The starting design is a 66-residue minibinder that lays its second helix, and the loop before it, against an EthD family reductase from Halobacteriales. Nothing here is measured in a lab: both the structures and the outcomes are computed predictions.

Target: MHKLVFGLSRAEGMSVQEFREYWLDEHAPVASELPGLRRYTVSFPTDPDRSQYDGFAQLYFDDEVALQAAMDSTEGGETARDLANFTGDSMLQMVVEEHVVVGESEGDRGEPSKGPNGDRREPRGPT

Starting binder: SYAIYAMVERIYEILGENGNRFKRLRYQMYTLAAAKILKKYEDEGDEEKALRELRELLEEILRDLQ

Predicted complex (target, then binder):
Amino acid sequence: MHKLVFGLSRAEGMSVQEFREYWLDEHAPVASELPGLRRYTVSFPTDPDRSQYDGFAQLYFDDEVALQAAMDSTEGGETARDLANFTGDSMLQMVVEEHVVVGESEGDRGEPSKGPNGDRREPRGPT
Amino acid sequence: SYAIYAMVERIYEILGENGNRFKRLRYQMYTLAAAKILKKYEDEGDEEKALRELRELLEEILRDLQ
């Protein structure tokens, strides 16, 4: 599993609340259109005054090829351009390979569970 | 000024036409850099500053493509 990771600061003159609202209401819908995107999480510090960044994003892809295709897409350009509307100059940006140290990787169970199942709510793995 | 918007659009075109030629993340970083210069121009109105910054960015992009 490959991830694109962002640590973002808010734009000058923007309150913490305005930053969070723009990200969730305006930016996230744009970023959600990235091709091959499997999971997208946004995290906000519980104590903004003592945090290096005002928010942290993780975007999950199957592999490096899928991640690169998303970054090179039209949607990738639109997502990058939209960052200027709510982010400041301090930014962390990385492409990473995830290694699970504690917990289960979602793709690693390996059980062929197939049968005529009724509707069931499945618990999600920890994230 | 119209000149600022035209230059930003030209930078976006160059980046989009060559997106797969940049090292990882540089396409996104250049795109964001252009967008921030435009945003500063819209906020401050300093055309000479914006043109200088856009020219410097374009020169960097073109060097990267060589």

The binder's Leu25 reaches from the loop toward the target's strands, while Gln28, Thr31, Leu32 and Ala35 line a helical surface running from target Met71 to Ala84. Salt bridges flank this patch, joining binder Arg24 to target Glu64 and binder Lys36 to target Asp89. Each mutant below is made from, and compared with, the current lead, the best design so far.

## Asn20Asp + Lys36His

Binder Asn20 grazes target Asp72. Binder Lys36, besides its salt bridge, rests on target Ala84 and hydrogen-bonds to the Gly88 backbone. The modelled interface deteriorates, leaving no reliable pose. A shorter, mostly neutral histidine probably cannot replace those bonds, though either mutation could be responsible.

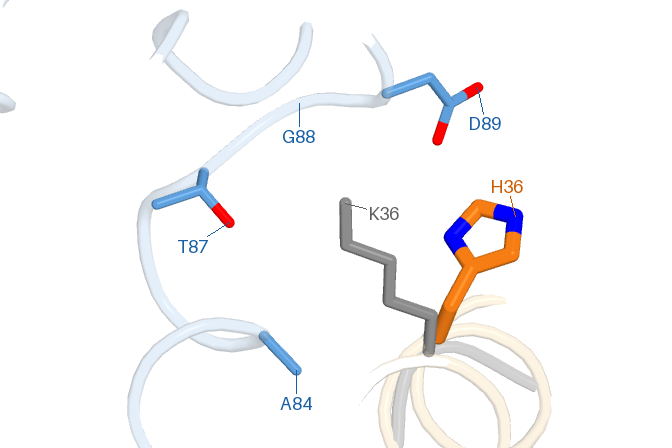
Lys36His overlaid on the earlier pose, with the old side chain gray, the new one orange, and target Ala84, Gly88 and Asp89 blue. Each close-up shows one of several predicted models, with close polar atoms joined by dashes; some don't hold up in repeat predictions, and the text doesn't count them.

## Tyr27Gln + Lys36Ala

Tyr27, early in the binder's second helix, lies against target Asp72, while Lys36 reaches the target loop holding Asp89. With both replaced, the modelled interface deteriorates and the binder's placement is uncertain. Losing a ring and a charge may loosen two parts of the helix at once.

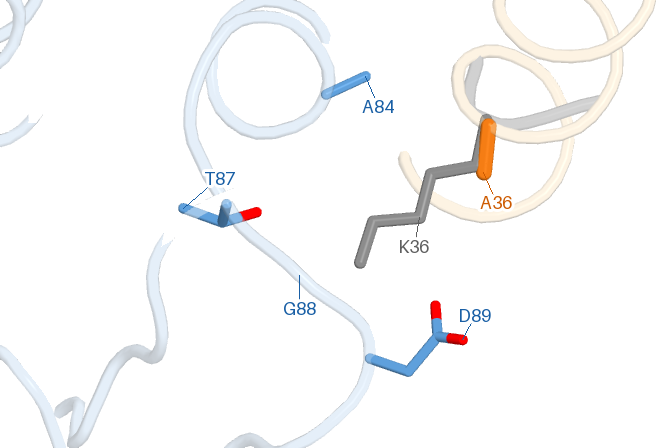
Lys36Ala overlaid on the earlier pose, beside target Ala84, Gly88 and Asp89.

## Leu25Trp

The binder's Leu25 nestles among target Leu4, Met71, Gln93, Met94 and Val95. Tryptophan makes the modelled interface worse, and no dependable pose emerges. The patch is largely hydrophobic, but the double ring is probably too bulky for it.

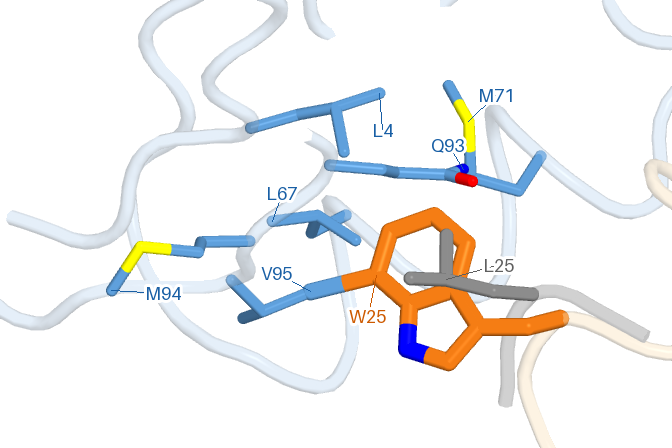
Leu25Trp among target Leu4, Met71, Gln93 and Val95.

## Leu25Met + Thr31Tyr

The same leucine changes along with binder Thr31, which sits on target Ala80 and Arg81. Again the modelled interface deteriorates, with no trustworthy contacts to inspect. Flexible methionine may fit less snugly, or tyrosine may crowd the target helix.

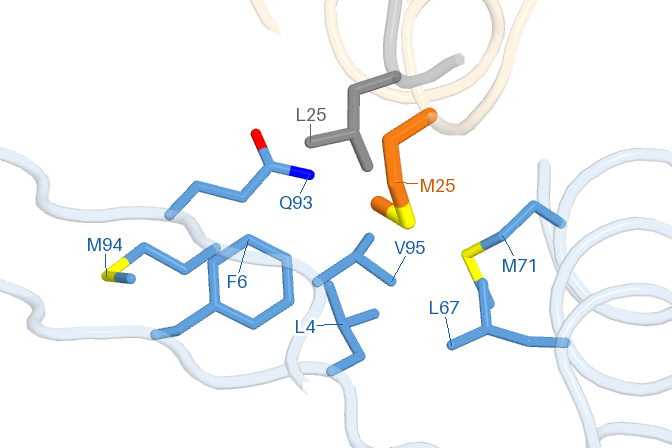
Leu25Met with target Leu4, Phe6, Met71 and Val95.

## Leu25Lys

Here lysine alone replaces the binder leucine facing target Leu4 and Val95. The result is a poorer modelled interface and an unsettled pose. Burying a charge among greasy side chains is the likely cost.

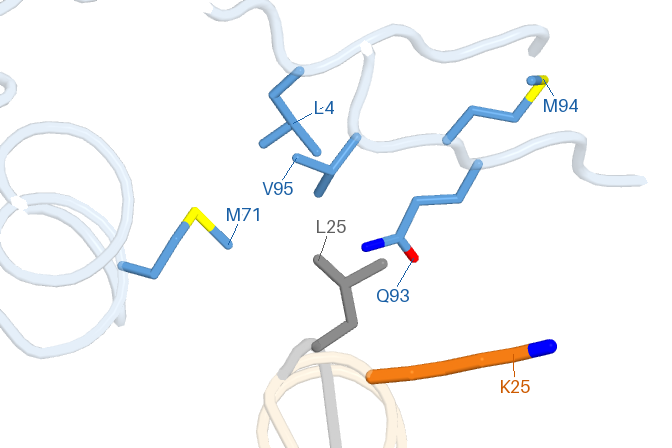
Leu25Lys near target Leu4, Met71 and Val95.

## Gly19Ala + Lys39Gln

Gly19, in the binder's first helix, brushes target Asp72, and Lys39, in the second, just reaches target Ala84. This pair worsens the modelled interface, and the binder cannot be placed with confidence. Such light starting contacts do not explain the loss.

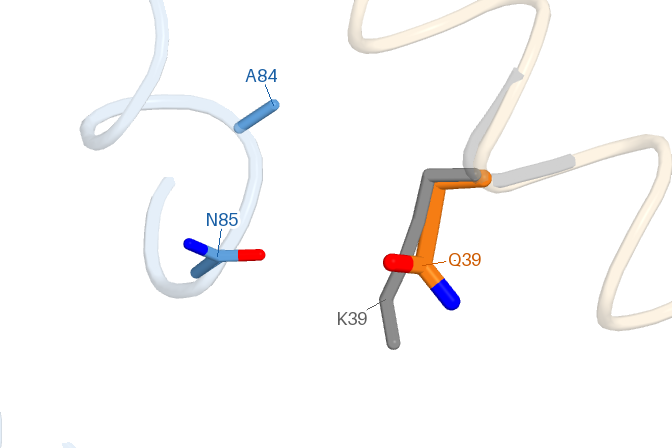
Lys39Gln overlaid on the earlier pose, next to target Ala84 and Asn85.

## Ala35Thr

Binder Ala35 presses its methyl group against target Arg81. With threonine there, the modelled interface deteriorates and the docking becomes doubtful. A branched side chain may be too large for the gap, and threonine also suits helices less well than alanine.

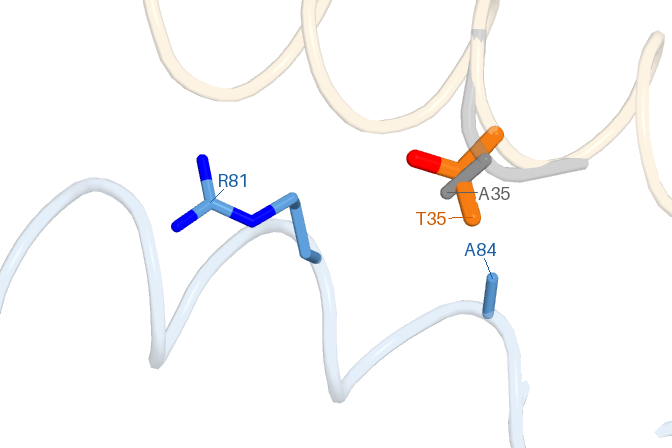
Ala35Thr facing target Arg81 and Ala84.

## Met29Asn + Asp43Arg

On the binder's second helix, Met29 leans on target Gln93, while Asp43 has no lasting contact. The modelled interface improves greatly, and this mutant replaces the start as the current lead.

Asn29 now hydrogen-bonds to Gln93, and binder Lys39 gains a hydrogen bond to target Asn85, although binder Arg24 no longer rests on target Glu64. Arg43 finds no steady partner. Pairing two amides plausibly helps position the helix, but the charge reversal could also favor this acidic target, so neither mutation can take sole credit.

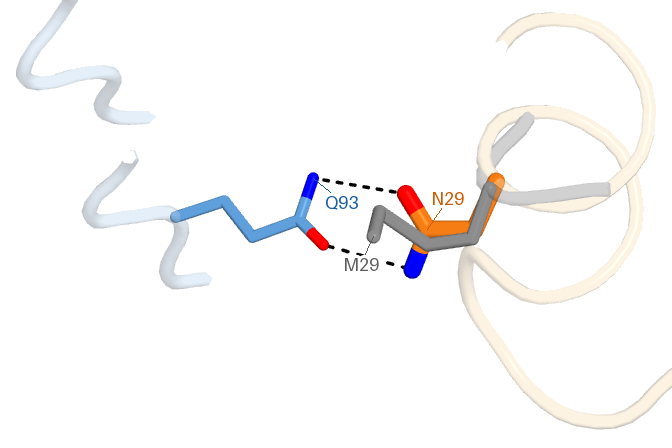
Met29Asn opposite target Gln93.

## Tyr12Leu + Lys36Leu

Tyr12 reaches from the binder's first helix to target Arg81, and Lys36 faces the target's Gly88 and Asp89. Two leucines make the modelled interface much worse, with no credible pose. Leucine's side chain cannot make lysine's polar bonds, which may matter alongside the loss of the tyrosine ring.

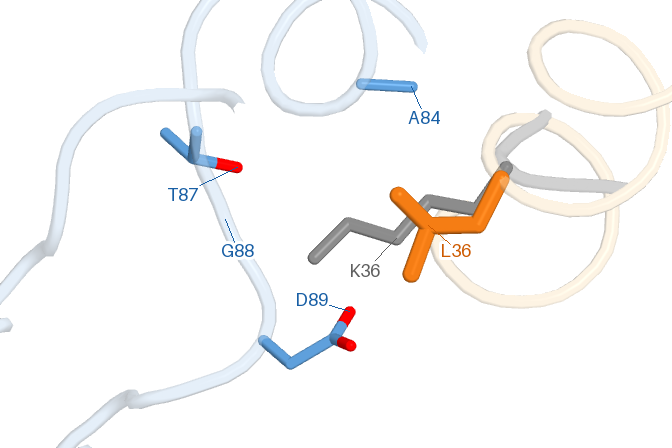
Lys36Leu overlaid on the earlier pose, near target Thr87, Gly88 and Asp89.

## Leu25Glu + Lys39Thr

In the current lead, Leu25 touches target Leu4, Gln93 and Val95, while Lys39 lies across target Ala84 and bonds to Asn85. The modelled interface deteriorates sharply, and the binder's position is unresolved. Glutamate is probably unwelcome on the hydrophobic patch, and threonine may fall short of Asn85.

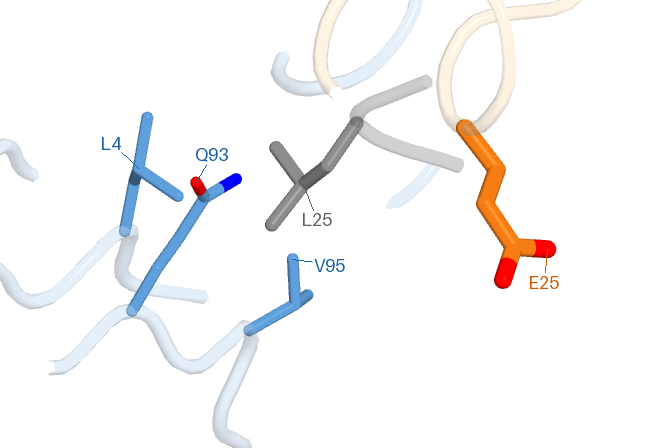
Leu25Glu against target Leu4, Gln93 and Val95.

## Tyr27Gly + Leu32Ala

Binder Tyr27 now covers target Met71, Asp72 and Gly77, and Leu32 fits against target Leu83, Ala84 and Met91. Trimming both worsens the modelled interface. Gly27 makes no consistent contact, and Ala32 only skims Ala80 and Leu83. Binder Lys36 picks up a hydrogen bond to target Thr87, apparently too little to offset the lost packing.

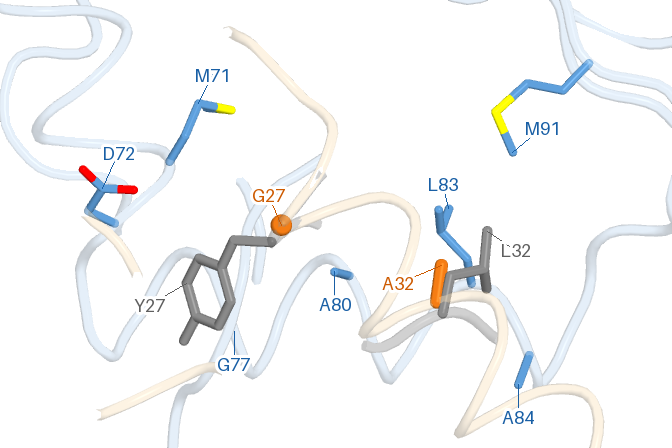
Tyr27Gly + Leu32Ala with target Met71, Asp72, Leu83 and Met91.

## Ala35Leu + Lys39Arg

Both binder residues face one target helix, Ala35 at Arg81 and Lys39 at Ala84 and Asn85. A large deterioration of the modelled interface follows, without a reliable pose. Crowding at position 35 would agree with the threonine result, though arginine may also disturb the bond to Asn85.

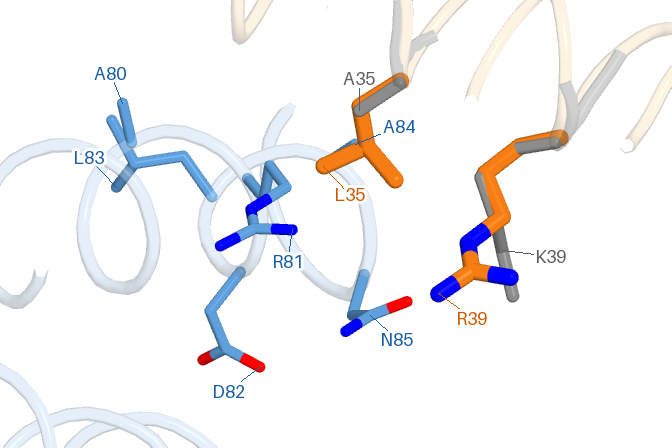
Ala35Leu + Lys39Arg overlaid on the earlier pose, along target Arg81, Ala84 and Asn85.

## Gln28Phe

Binder Gln28 sits against target Met71 and Ala80 and hydrogen-bonds to the Met71 backbone. Phenylalanine improves the modelled interface by a wide margin and is carried forward in the current lead.

The ring contacts target Phe6, Met71, Gly76, Thr79, Ala80 and Leu83. Filling this mostly nonpolar pocket between helices and strand appears to be worth more than the hydrogen bond given up. Elsewhere, binder Leu32 gains contact with target Ala80, Lys36 bonds to target Thr87, and Arg43 forms a salt bridge with target Glu12, while Leu25 loses touch with target Leu4.

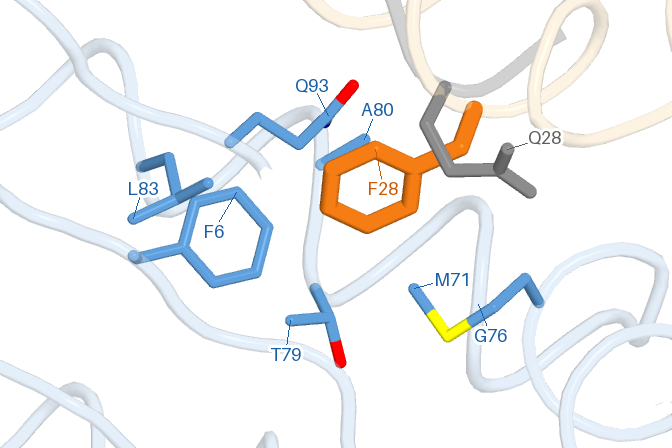
Gln28Phe among target Phe6, Met71, Thr79, Ala80 and Leu83.

## Leu25Met + Tyr27Ile

Binder Leu25 now meets target Met71, Gln93 and Val95, and Tyr27 spans target Asp72 and Gly77. The modelled interface deteriorates badly. Met25 reaches Leu4 and makes a backbone hydrogen bond to target Gln68, but leaves Gln93 and Val95. Ile27 keeps only Asp72, and binder Leu32 slips off target Ala84. Both replacements are hydrophobic, which suggests that shape matters too.

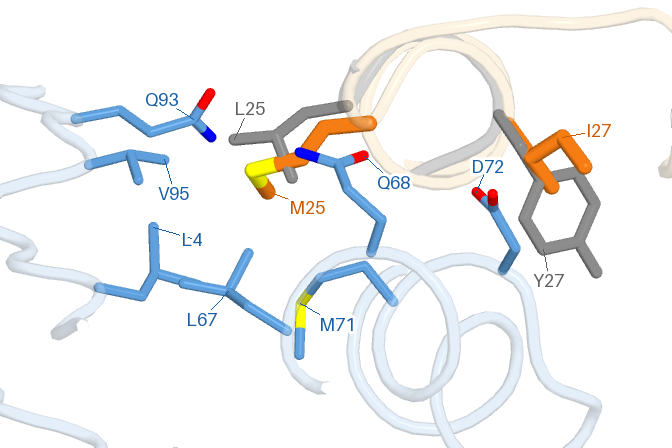
Leu25Met + Tyr27Ile with target Leu4, Gln68, Met71 and Asp72.

## Phe28His

Histidine takes the place of the binder ring lodged between target Phe6, Met71 and Leu83. The modelled interface gets worse. His28 retains only Phe6 and Ala80, and binder Leu32 loses Ala80, although Leu25 and Tyr27 regain target Leu4 and Met71, respectively. A smaller, more polar ring probably fills the pocket less well.

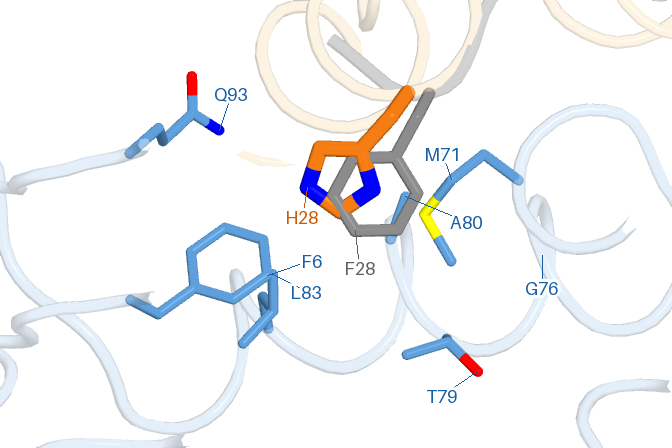
Phe28His amid target Phe6, Met71, Ala80 and Leu83.

## Arg24Gly + Lys36Arg

In the binder's loop, Arg24 now uses its backbone to hydrogen-bond to target Gln68. Lys36 touches target Ala84 and bonds to Thr87 and the Gly88 backbone. The modelled interface improves, and both mutations join the current lead.

Gly24 keeps the Gln68 bond, which needs no binder side chain. Arg36 gives up Ala84 but preserves lysine's hydrogen bonds, adding a bond to the Thr87 backbone and a salt bridge with target Asp89. Its broad guanidinium group seems well matched to this loop, though glycine's flexibility may also contribute.

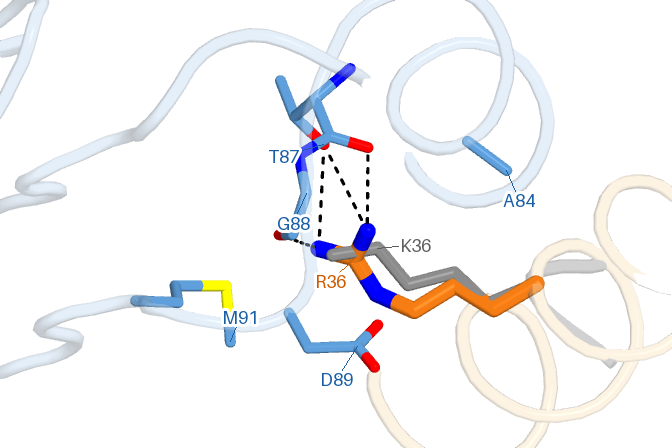
Lys36Arg beside target Thr87, Gly88 and Asp89.

## What this target wants

The best design overall carries Arg24Gly + Gln28Phe + Met29Asn + Lys36Arg + Asp43Arg. Its interface is confidently predicted and far better than that modelled for the start.

Final binder: SYAIYAMVERIYEILGENGNRFKGLRYFNYTLAAARILKKYEREGDEEKALRELRELLEEILRDLQ

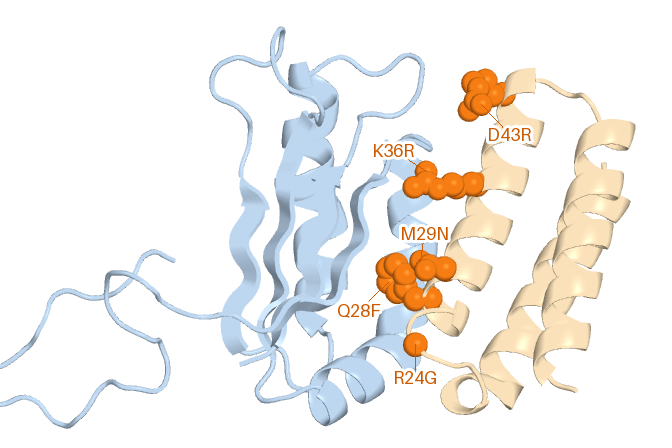
The final complex, with the target pale blue, the binder pale orange, and side chains that differ from the start as orange spheres.

The predictions favor a well-fitted hydrophobic center. The clearest case is phenylalanine at binder position 28, reaching toward target Phe6, where glutamine and histidine both fare worse. Around it belong Leu25 on the target's strands and a small Ala35 against target Arg81. Binder Tyr27 and Leu32 also look worth keeping, though that evidence comes from paired mutations.

At the rim, the favored design supplies polar partners: Asn29 for target Gln93, Arg36 for the target loop from Thr87 to Asp89, Lys39 for target Asn85, and Arg43 for target Glu12. None of these is tested alone, but every mutant lacking lysine or arginine at position 36 does worse. The predictions also argue against a charge or a bulky ring at binder position 25, a larger side chain at 35, and trimming 27 and 32 together.